# A minibinder on the surface of a DUF5991 protein

The binder covers a patch of strands and loops on a DUF5991 domain-containing protein from Methylobacterium. This surface mixes aromatic and small hydrophobic side chains with polar groups and exposed backbone.

Target sequence: MRRSAKAVIGPALMLAAALRGAPAGAAPDGTGDWAGTYAYAADGGRTAGGSAVVVVHTLRLAPASGRPCQLTSSGFQTDTTILCEVTGSAREITVAFRSYGYGRPVNAYGVAVYRPGQPLFRLRRTGRRFETEMLGLGADGARSGALFAKTS

Starting binder, 64 residues: PRIYIDGMNPKDFLVSSDGEFKLDEEQKITLTNIATGETATVTAKAKQDGDTIILTLKPKTERQ

The predicted pose of the binder on its target:
């Protein structure tokens, strides 16, 4: 008894091929649609002595400029400027570390906190809101929510 | 939260020093990146805030 191969190009393959050929081709680079300024106030609670632990992250996206992506973090024990890279689409972008504001891979204290190319977070459009997926930025990773909001 | 480090998540680093740890004085400490094992020696001043230690680091771009 011979078992024949069942490699049949059926209706499901034709439907998938039609979807791939028409809508699923190479996506255009729509990352320019994200131009603007976004802010997120990270609330880390309080110290044991009662001081508020709040850091404001401000993301500036200017794709047609010499600094297409800049992340400033300011607040409790924090004052940094990060140059970043944006990849993705008009629906979703990944913001990744490139260097500090003076082009160095280490911060002002000489510490390599991030590696070049390390993903920091993703933003996804959801209606009129933005969902944030934390990656390398922030404490424990994997926190989702409407964190960043467009301010301009 | 027991320790805060300028511009850094304290969960990402091990803080160590040679000899006695001091308060209110500049001292050299070693920060070890837990994920990579990479180290950096920094100048820091430690202040106690209740049960919390706040490390304020000195930028290396300053001339001494």
């Amino acid at each position: 008894m011979r078992r024949s191969a069942k490699a049949v190009i059926g209706p499901a393959l034709m439907l998938a091929a039609a979807l791939r050929g028409a809508p699923a081709g190479a996506a255009p680079d729509g990352t320019g649609d994200w131009a603007g300024t976004y802010a997120y106030a990270a609330d880390g609670g309080r110290t044991a002595g009662g001081s508020a632990v709040v850091v404001v992250h401000t993301l500036r996206l200017a794709p047609a400029s010499g600094r297409p992506c800049q992340l400033t973090s300011s607040g409790f024990q924090t004052d940094t400027t990060i140059l970043c890279e944006v990849t993705g689409s008009a629906r979703e972008i990944t913001v990744a570390f490139r260097s500090y504001g003076y082009g160095r891979p280490v911060n002002a204290y000489g510490v390599a906190v991030y590696r070049p190319g390390q993903p920091l977070f993703r933003l996804r459009r959801t209606g009129r809101r933005f969902e944030t997926e934390m990656l390398g930025l922030g404490a424990d990773g994997a926190r989702s929510g409407a964190l960043f909001a467009k301010t301009s | 939260p027991r320790i805060y480090i300028d511009g850094m998540n304290p969960k990402d680093f091990l803080v160590s020093s040679d000899g006695e740890f001091k308060l209110d004085e500049e001292q050299k400490i070693t920060l070890t990146n837990i994920a990579t094992g990479e180290t950096a020696t920094v100048t820091a001043k430690a202040k106690q805030d209740g049960d919390t230690i706040i490390l304020t680091l000195k930028p290396k771009t300053e001339r001494q």

All structures and outcomes here are computed, not measured. Mutations are always in the binder, and each design is built on and compared with the running best, initially the starting binder.

## Asp49His + Thr52Met

Asp49 hydrogen-bonds to target Thr47 and touches Gly49, while Thr52 meets target Thr47 and bonds to the Ala48 backbone. Replacing both is predicted to diminish binding sharply. No reliable pose emerges. Larger side chains may disrupt these short polar contacts, though neither mutation can be singled out.

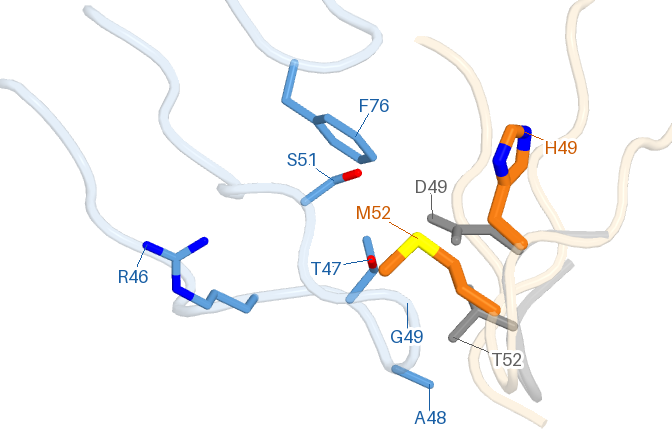
Asp49His + Thr52Met overlaid on the earlier pose near target Thr47, Ala48 and Gly49, with old side chains gray, new ones orange and target residues blue. Only one of the repeated predictions is pictured each time, with dashes for its possible hydrogen bonds; some don't hold up in repeat predictions, and the text doesn't count them.

## Val42Arg

Val42, on a binder strand, rests against target Tyr109. With arginine there, the design underperforms badly in silico. Its placement is uncertain, and a long, charged side chain may suit this hydrophobic contact poorly.

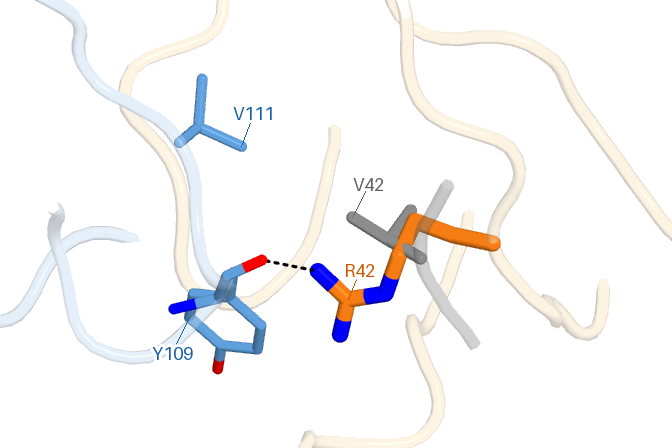
Val42Arg beside target Tyr109 and Val111.

## Tyr4Gln + Asp49Glu

Tyr4 lies against target Thr47, Val53 and Phe76, and Asp49 bonds to Thr47. The pair is predicted to diminish binding. With no dependable pose, either the lost ring or the lengthened acid could be responsible.

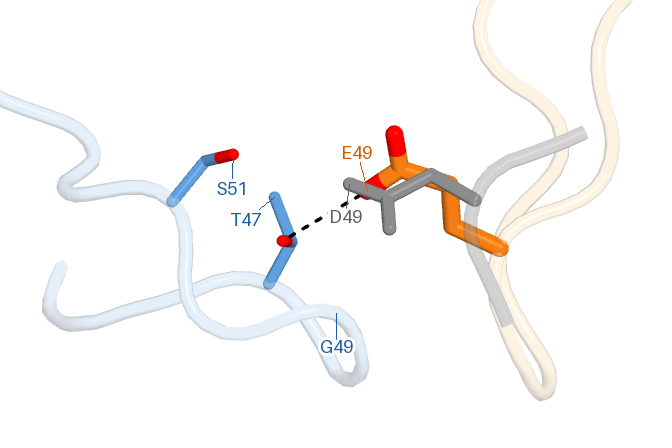
Asp49Glu near target Thr47, Gly49 and Ser51.

## Met8Phe

Met8 reaches from a binder loop to target Tyr109, Val111 and Val113. Phenylalanine underperforms in silico. The pose is unresolved, but a rigid ring may fit less readily than flexible methionine.

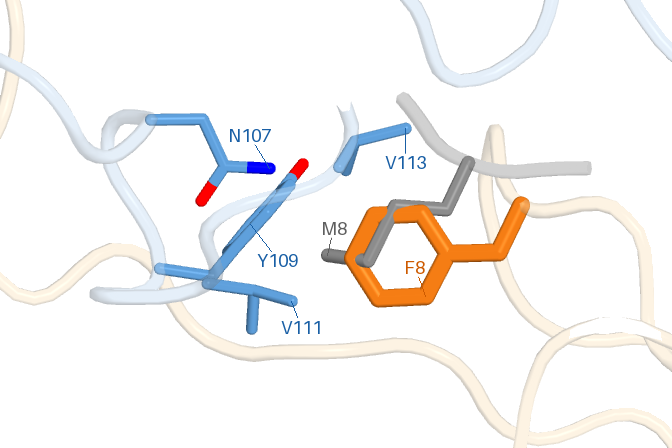
Met8Phe with target Tyr109, Val111 and Val113.

## Leu57Arg

Leu57, a strand residue, leans on target Tyr109. Arginine here is predicted to diminish binding greatly. The binder has no trustworthy placement, plausibly because the contact needs leucine's nonpolar shape.

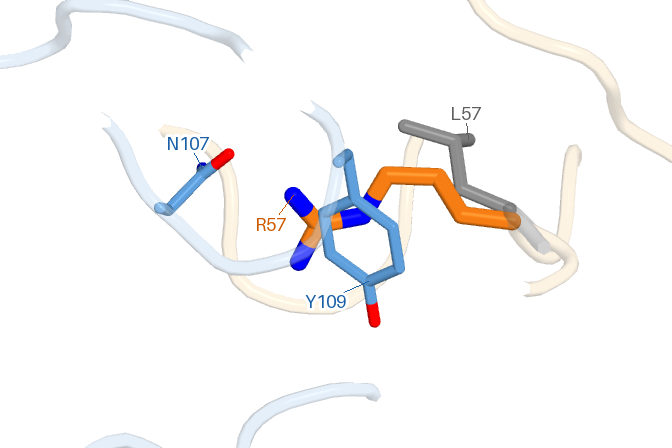
Leu57Arg overlaid on the earlier pose near target Asn107 and Tyr109.

## Phe13Thr

Phe13 extends from a binder strand over target Val111 and Val113. The threonine design underperforms by a wide margin in silico. No convincing pose remains, and threonine is probably too small and polar to cover both valines.

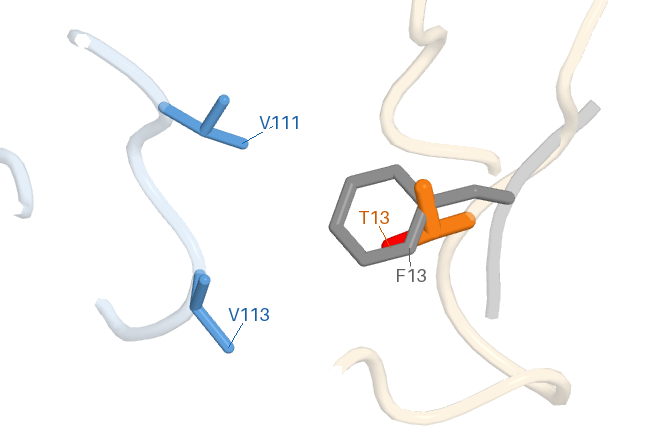
Phe13Thr overlaid on the earlier pose at target Val111 and Val113.

## Asp6Ser + Ile34Lys

In the binder's loops, Asp6 hydrogen-bonds to target Gln77 and Tyr109, while Ile34 has no stable target contact. This design outperforms the start in silico and becomes the running best. Ser6 still touches Tyr109 without those bonds, and Lys34 makes no lasting contact, so the interface does not explain the gain.

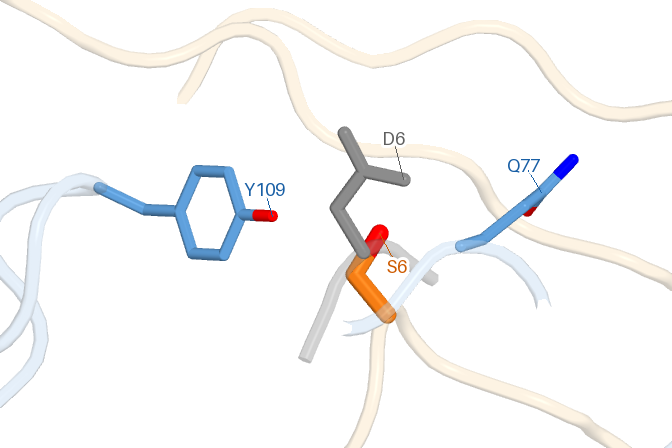
Asp6Ser beside target Gln77 and Tyr109.

## Thr36Trp

Loop residue Thr36 touches target Arg115. Tryptophan leaves predicted binding essentially unchanged and is not kept. It spreads across target Ala112, Val113, Tyr114 and Arg115, and binder Lys11 reaches target Asp140, but the added contact brings no evident benefit.

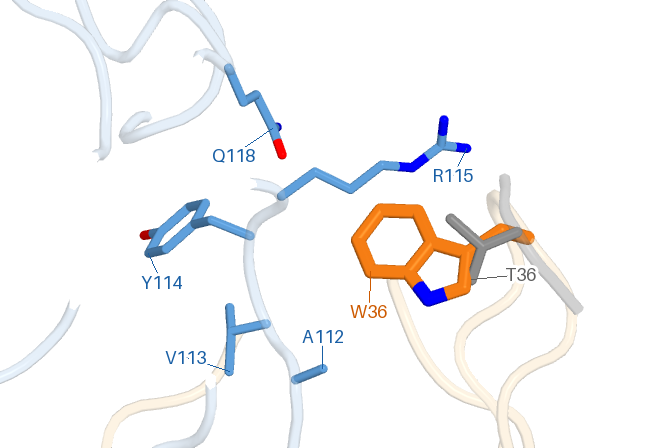
Thr36Trp along target Ala112 to Arg115.

## Gly7Ile

Gly7, in a loop, only grazes target Gln77 and Thr78. Isoleucine is predicted to diminish binding. It reaches target Thr78, Thr80 and Tyr109, but binder Ser6 and Met8 lose Tyr109, suggesting that its bulk displaces the loop.

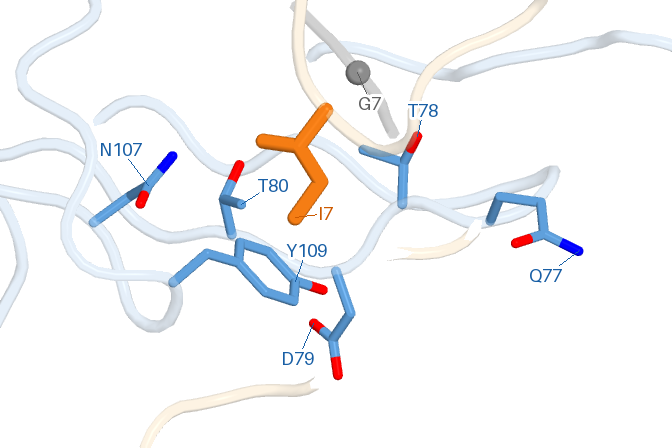
Gly7Ile among target Thr78, Thr80 and Tyr109.

## Gln64Glu

The binder's last residue, Gln64, has no persistent target contact. Glutamate performs about equally in silico and is left behind. It also stays unengaged, which probably explains why the charge matters little.

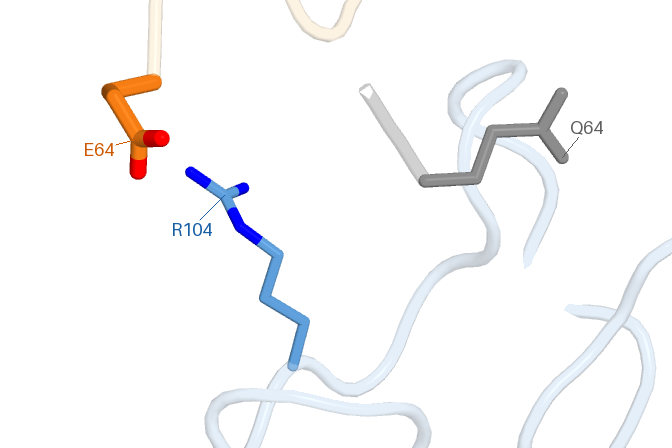
Gln64Glu near target Arg104, with the old binder overlaid on the new pose.

## Leu31Tyr + Leu57Met

Strand residue Leu31 brushes target Val111, and Leu57 contacts Tyr109. Predicted binding is strongly diminished when both change. The pose becomes unreliable, perhaps because one or both replacements disturb the packing against this target loop.

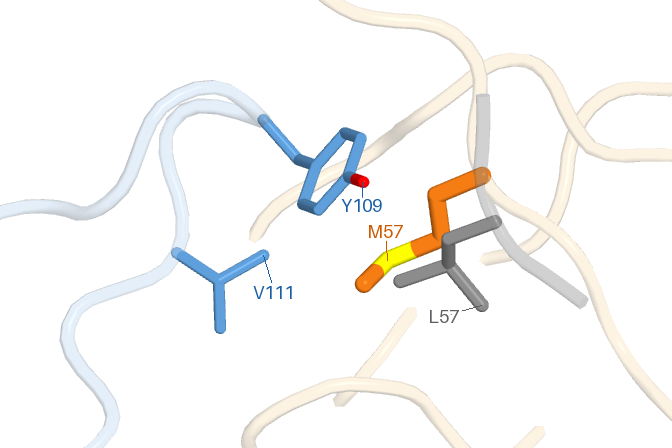
Leu57Met near target Tyr109 and Val111.

## Val42Arg + Pro59Val

Val42 now only skims target Tyr109 and Val111, while loop residue Pro59 rests on Tyr109. The combination underperforms in silico. Arg42 bonds to the backbone of target Tyr109 and Gly110, Val59 retains Tyr109, and binder Asn9 and Lys11 gain bonds to the target backbone. However, binder Met8, Ala40 and Thr56 lose target Tyr109, Val111 and Gln77, respectively, which may outweigh the new bonds.

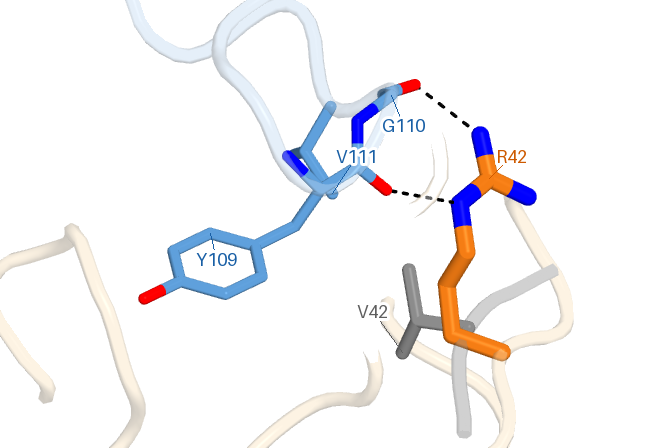
Val42Arg with target Tyr109, Gly110 and Val111.

## Tyr4Leu + Gly7Asp

Tyr4 contacts target Phe76, and Gly7 lies loosely by Gln77 and Thr78. Together the mutations are predicted to boost binding, and both enter the running best. Leu4 keeps Phe76. Asp7 pairs backbones with target Gln77 and hydrogen-bonds to Thr80, Tyr109 and the Asp79 backbone, although binder Met8 loses Tyr109. This polar network is a plausible cause, but neither mutation is tested alone.

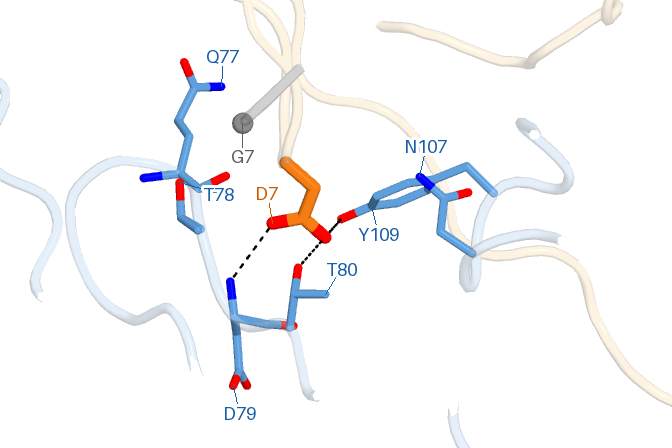
Gly7Asp amid target Gln77, Asp79, Thr80 and Tyr109.

## Leu4Phe

Leu4 sits against target Phe76. Phenylalanine outperforms it in silico and is carried forward. The ring touches target Val53 as well as Phe76, so it probably covers this hydrophobic patch more fully.

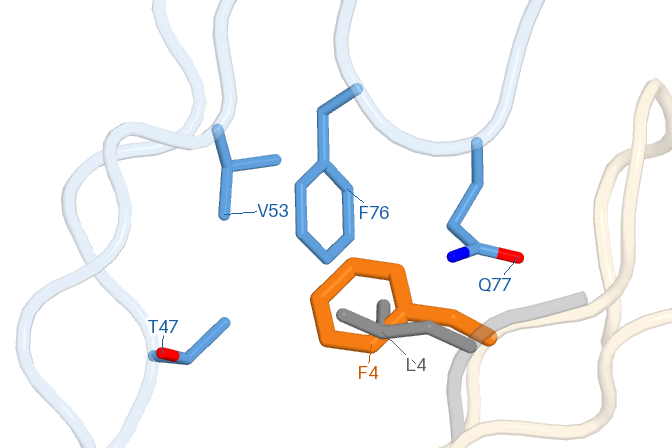
Leu4Phe against target Val53 and Phe76.

## Leu57Ile + Gln64Tyr

Leu57 contacts target Tyr109, and Gln64 passes lightly by Tyr102. The design falls far behind, underperforming heavily in silico. Yet Ile57 keeps Tyr109, Tyr64 settles against Tyr102, and binder Asp7 gains target Thr78. These contacts do not explain the loss, although every design replacing Leu57 so far has fared poorly.

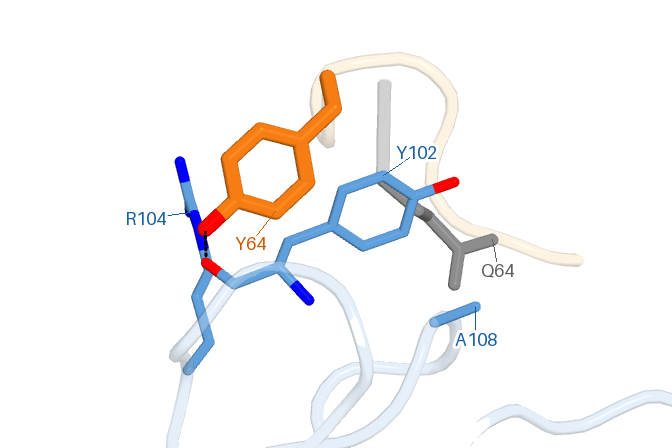
Gln64Tyr near target Tyr102, Arg104 and Ala108.

## Arg2Phe + Val42Ala

Arg2, on the first binder strand, hydrogen-bonds to the backbone of target Gly44 and Arg46, while Val42 skims Tyr109 and Val111. A large drop in binding is predicted. Phe2 has no stable contact, and Ala42 only grazes Tyr109. Despite new contacts from binder Ile5 and Asp49, Phe4 loses target Val53 and Phe76, and Ser6 loses Tyr109. Removing arginine's anchor may shift the strand, though Val42Ala could contribute.

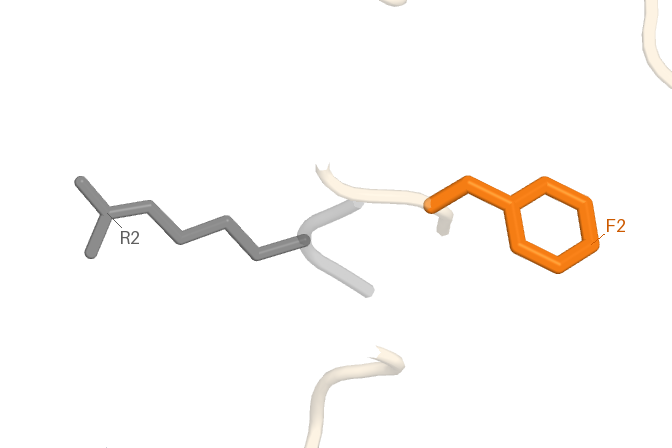
Arg2Phe, with the old binder overlaid on the new pose and no target residue near enough to draw.

## Asp7Tyr

Asp7 bonds to the backbone of target Gln77 and Asp79 and touches Tyr109. Tyrosine is predicted to diminish binding substantially. It keeps the Gln77 pairing, spreads from Gln77 to Thr80 and bonds to Tyr109, but the Asp79 bond disappears and binder Ser6 loses Tyr109. As with isoleucine, bulk here seems to unsettle the loop.

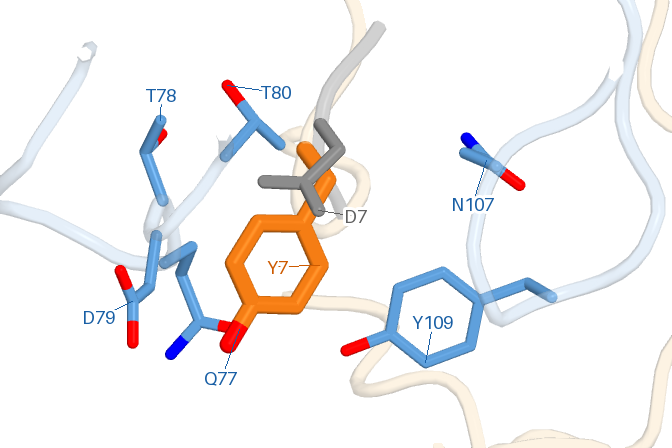
Asp7Tyr beside target Gln77 to Thr80 and Tyr109.

## Ser6Asp

Ser6 touches target Tyr109. Restoring aspartate makes no clear difference in silico, so serine stays. Asp6 keeps Tyr109 and bonds to target Gln77, as does the backbone of binder Leu55. Either small polar residue appears acceptable in this setting.

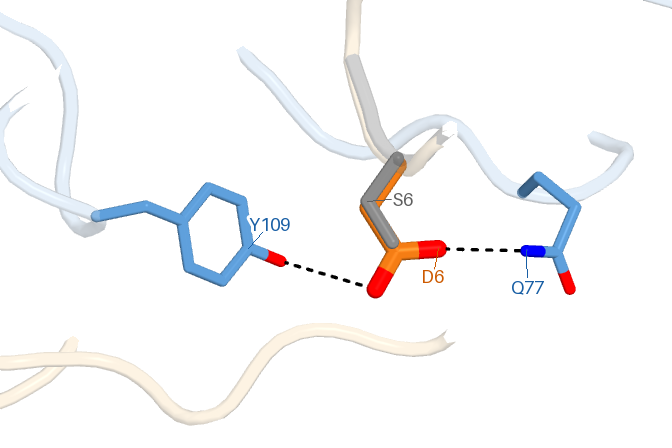
Ser6Asp with target Gln77 and Tyr109.

## Thr52Asp

Strand residue Thr52 now makes only glancing contact with target Ala48. Aspartate is predicted to boost binding and joins the running best. It rests against Ala48 and bonds to its backbone, while binder Phe4 gains target Thr47 and binder Asp49 pairs backbones with target Gly49. The short acid probably helps seat this edge of the interface.

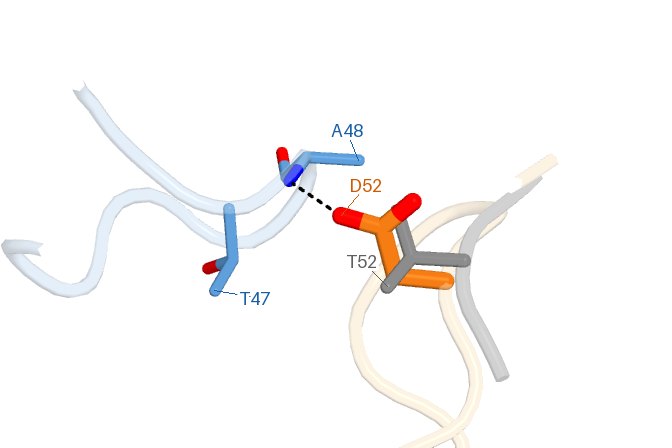
Thr52Asp beside target Thr47 and Ala48.

## The overall best design

The best design carries Tyr4Phe + Asp6Ser + Gly7Asp + Ile34Lys + Thr52Asp. It far outperforms the start in silico, with a confidently predicted interface.

Final sequence: PRIFISDMNPKDFLVSSDGEFKLDEEQKITLTNKATGETATVTAKAKQDGDDIILTLKPKTERQ

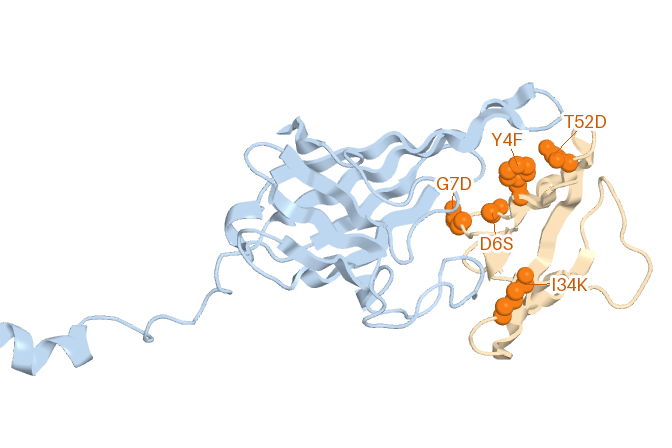
The final complex, with the target pale blue, the binder pale orange and side chains that differ from the start as orange spheres.

## What this target wants from a binder

The predictions favor nonpolar cover in two places. Binder Phe4 lies over target Thr47, Val53 and Phe76. Binder Met8, Phe13 and Ala40 cover the target loop at Val111 and Val113, while Leu57 and Pro59 meet its Tyr109.

Around these patches, the predictions favor short polar side chains and bonds to exposed backbone. Binder Asp7 engages target Gln77 and Asp79, with serine or aspartate beside it at position 6. Binder Asp49 and Asp52 hold target Thr47 to Gly49, and binder Arg2 and Lys60 bond to the backbone of target Arg46 and Ala108, respectively.

The modelled outcomes argue against bulk at binder position 7, a rigid ring at 8, a small polar residue at 13, arginine at 42 and replacing Leu57. Extra contact alone, as with tryptophan at 36, is not enough to boost predicted binding.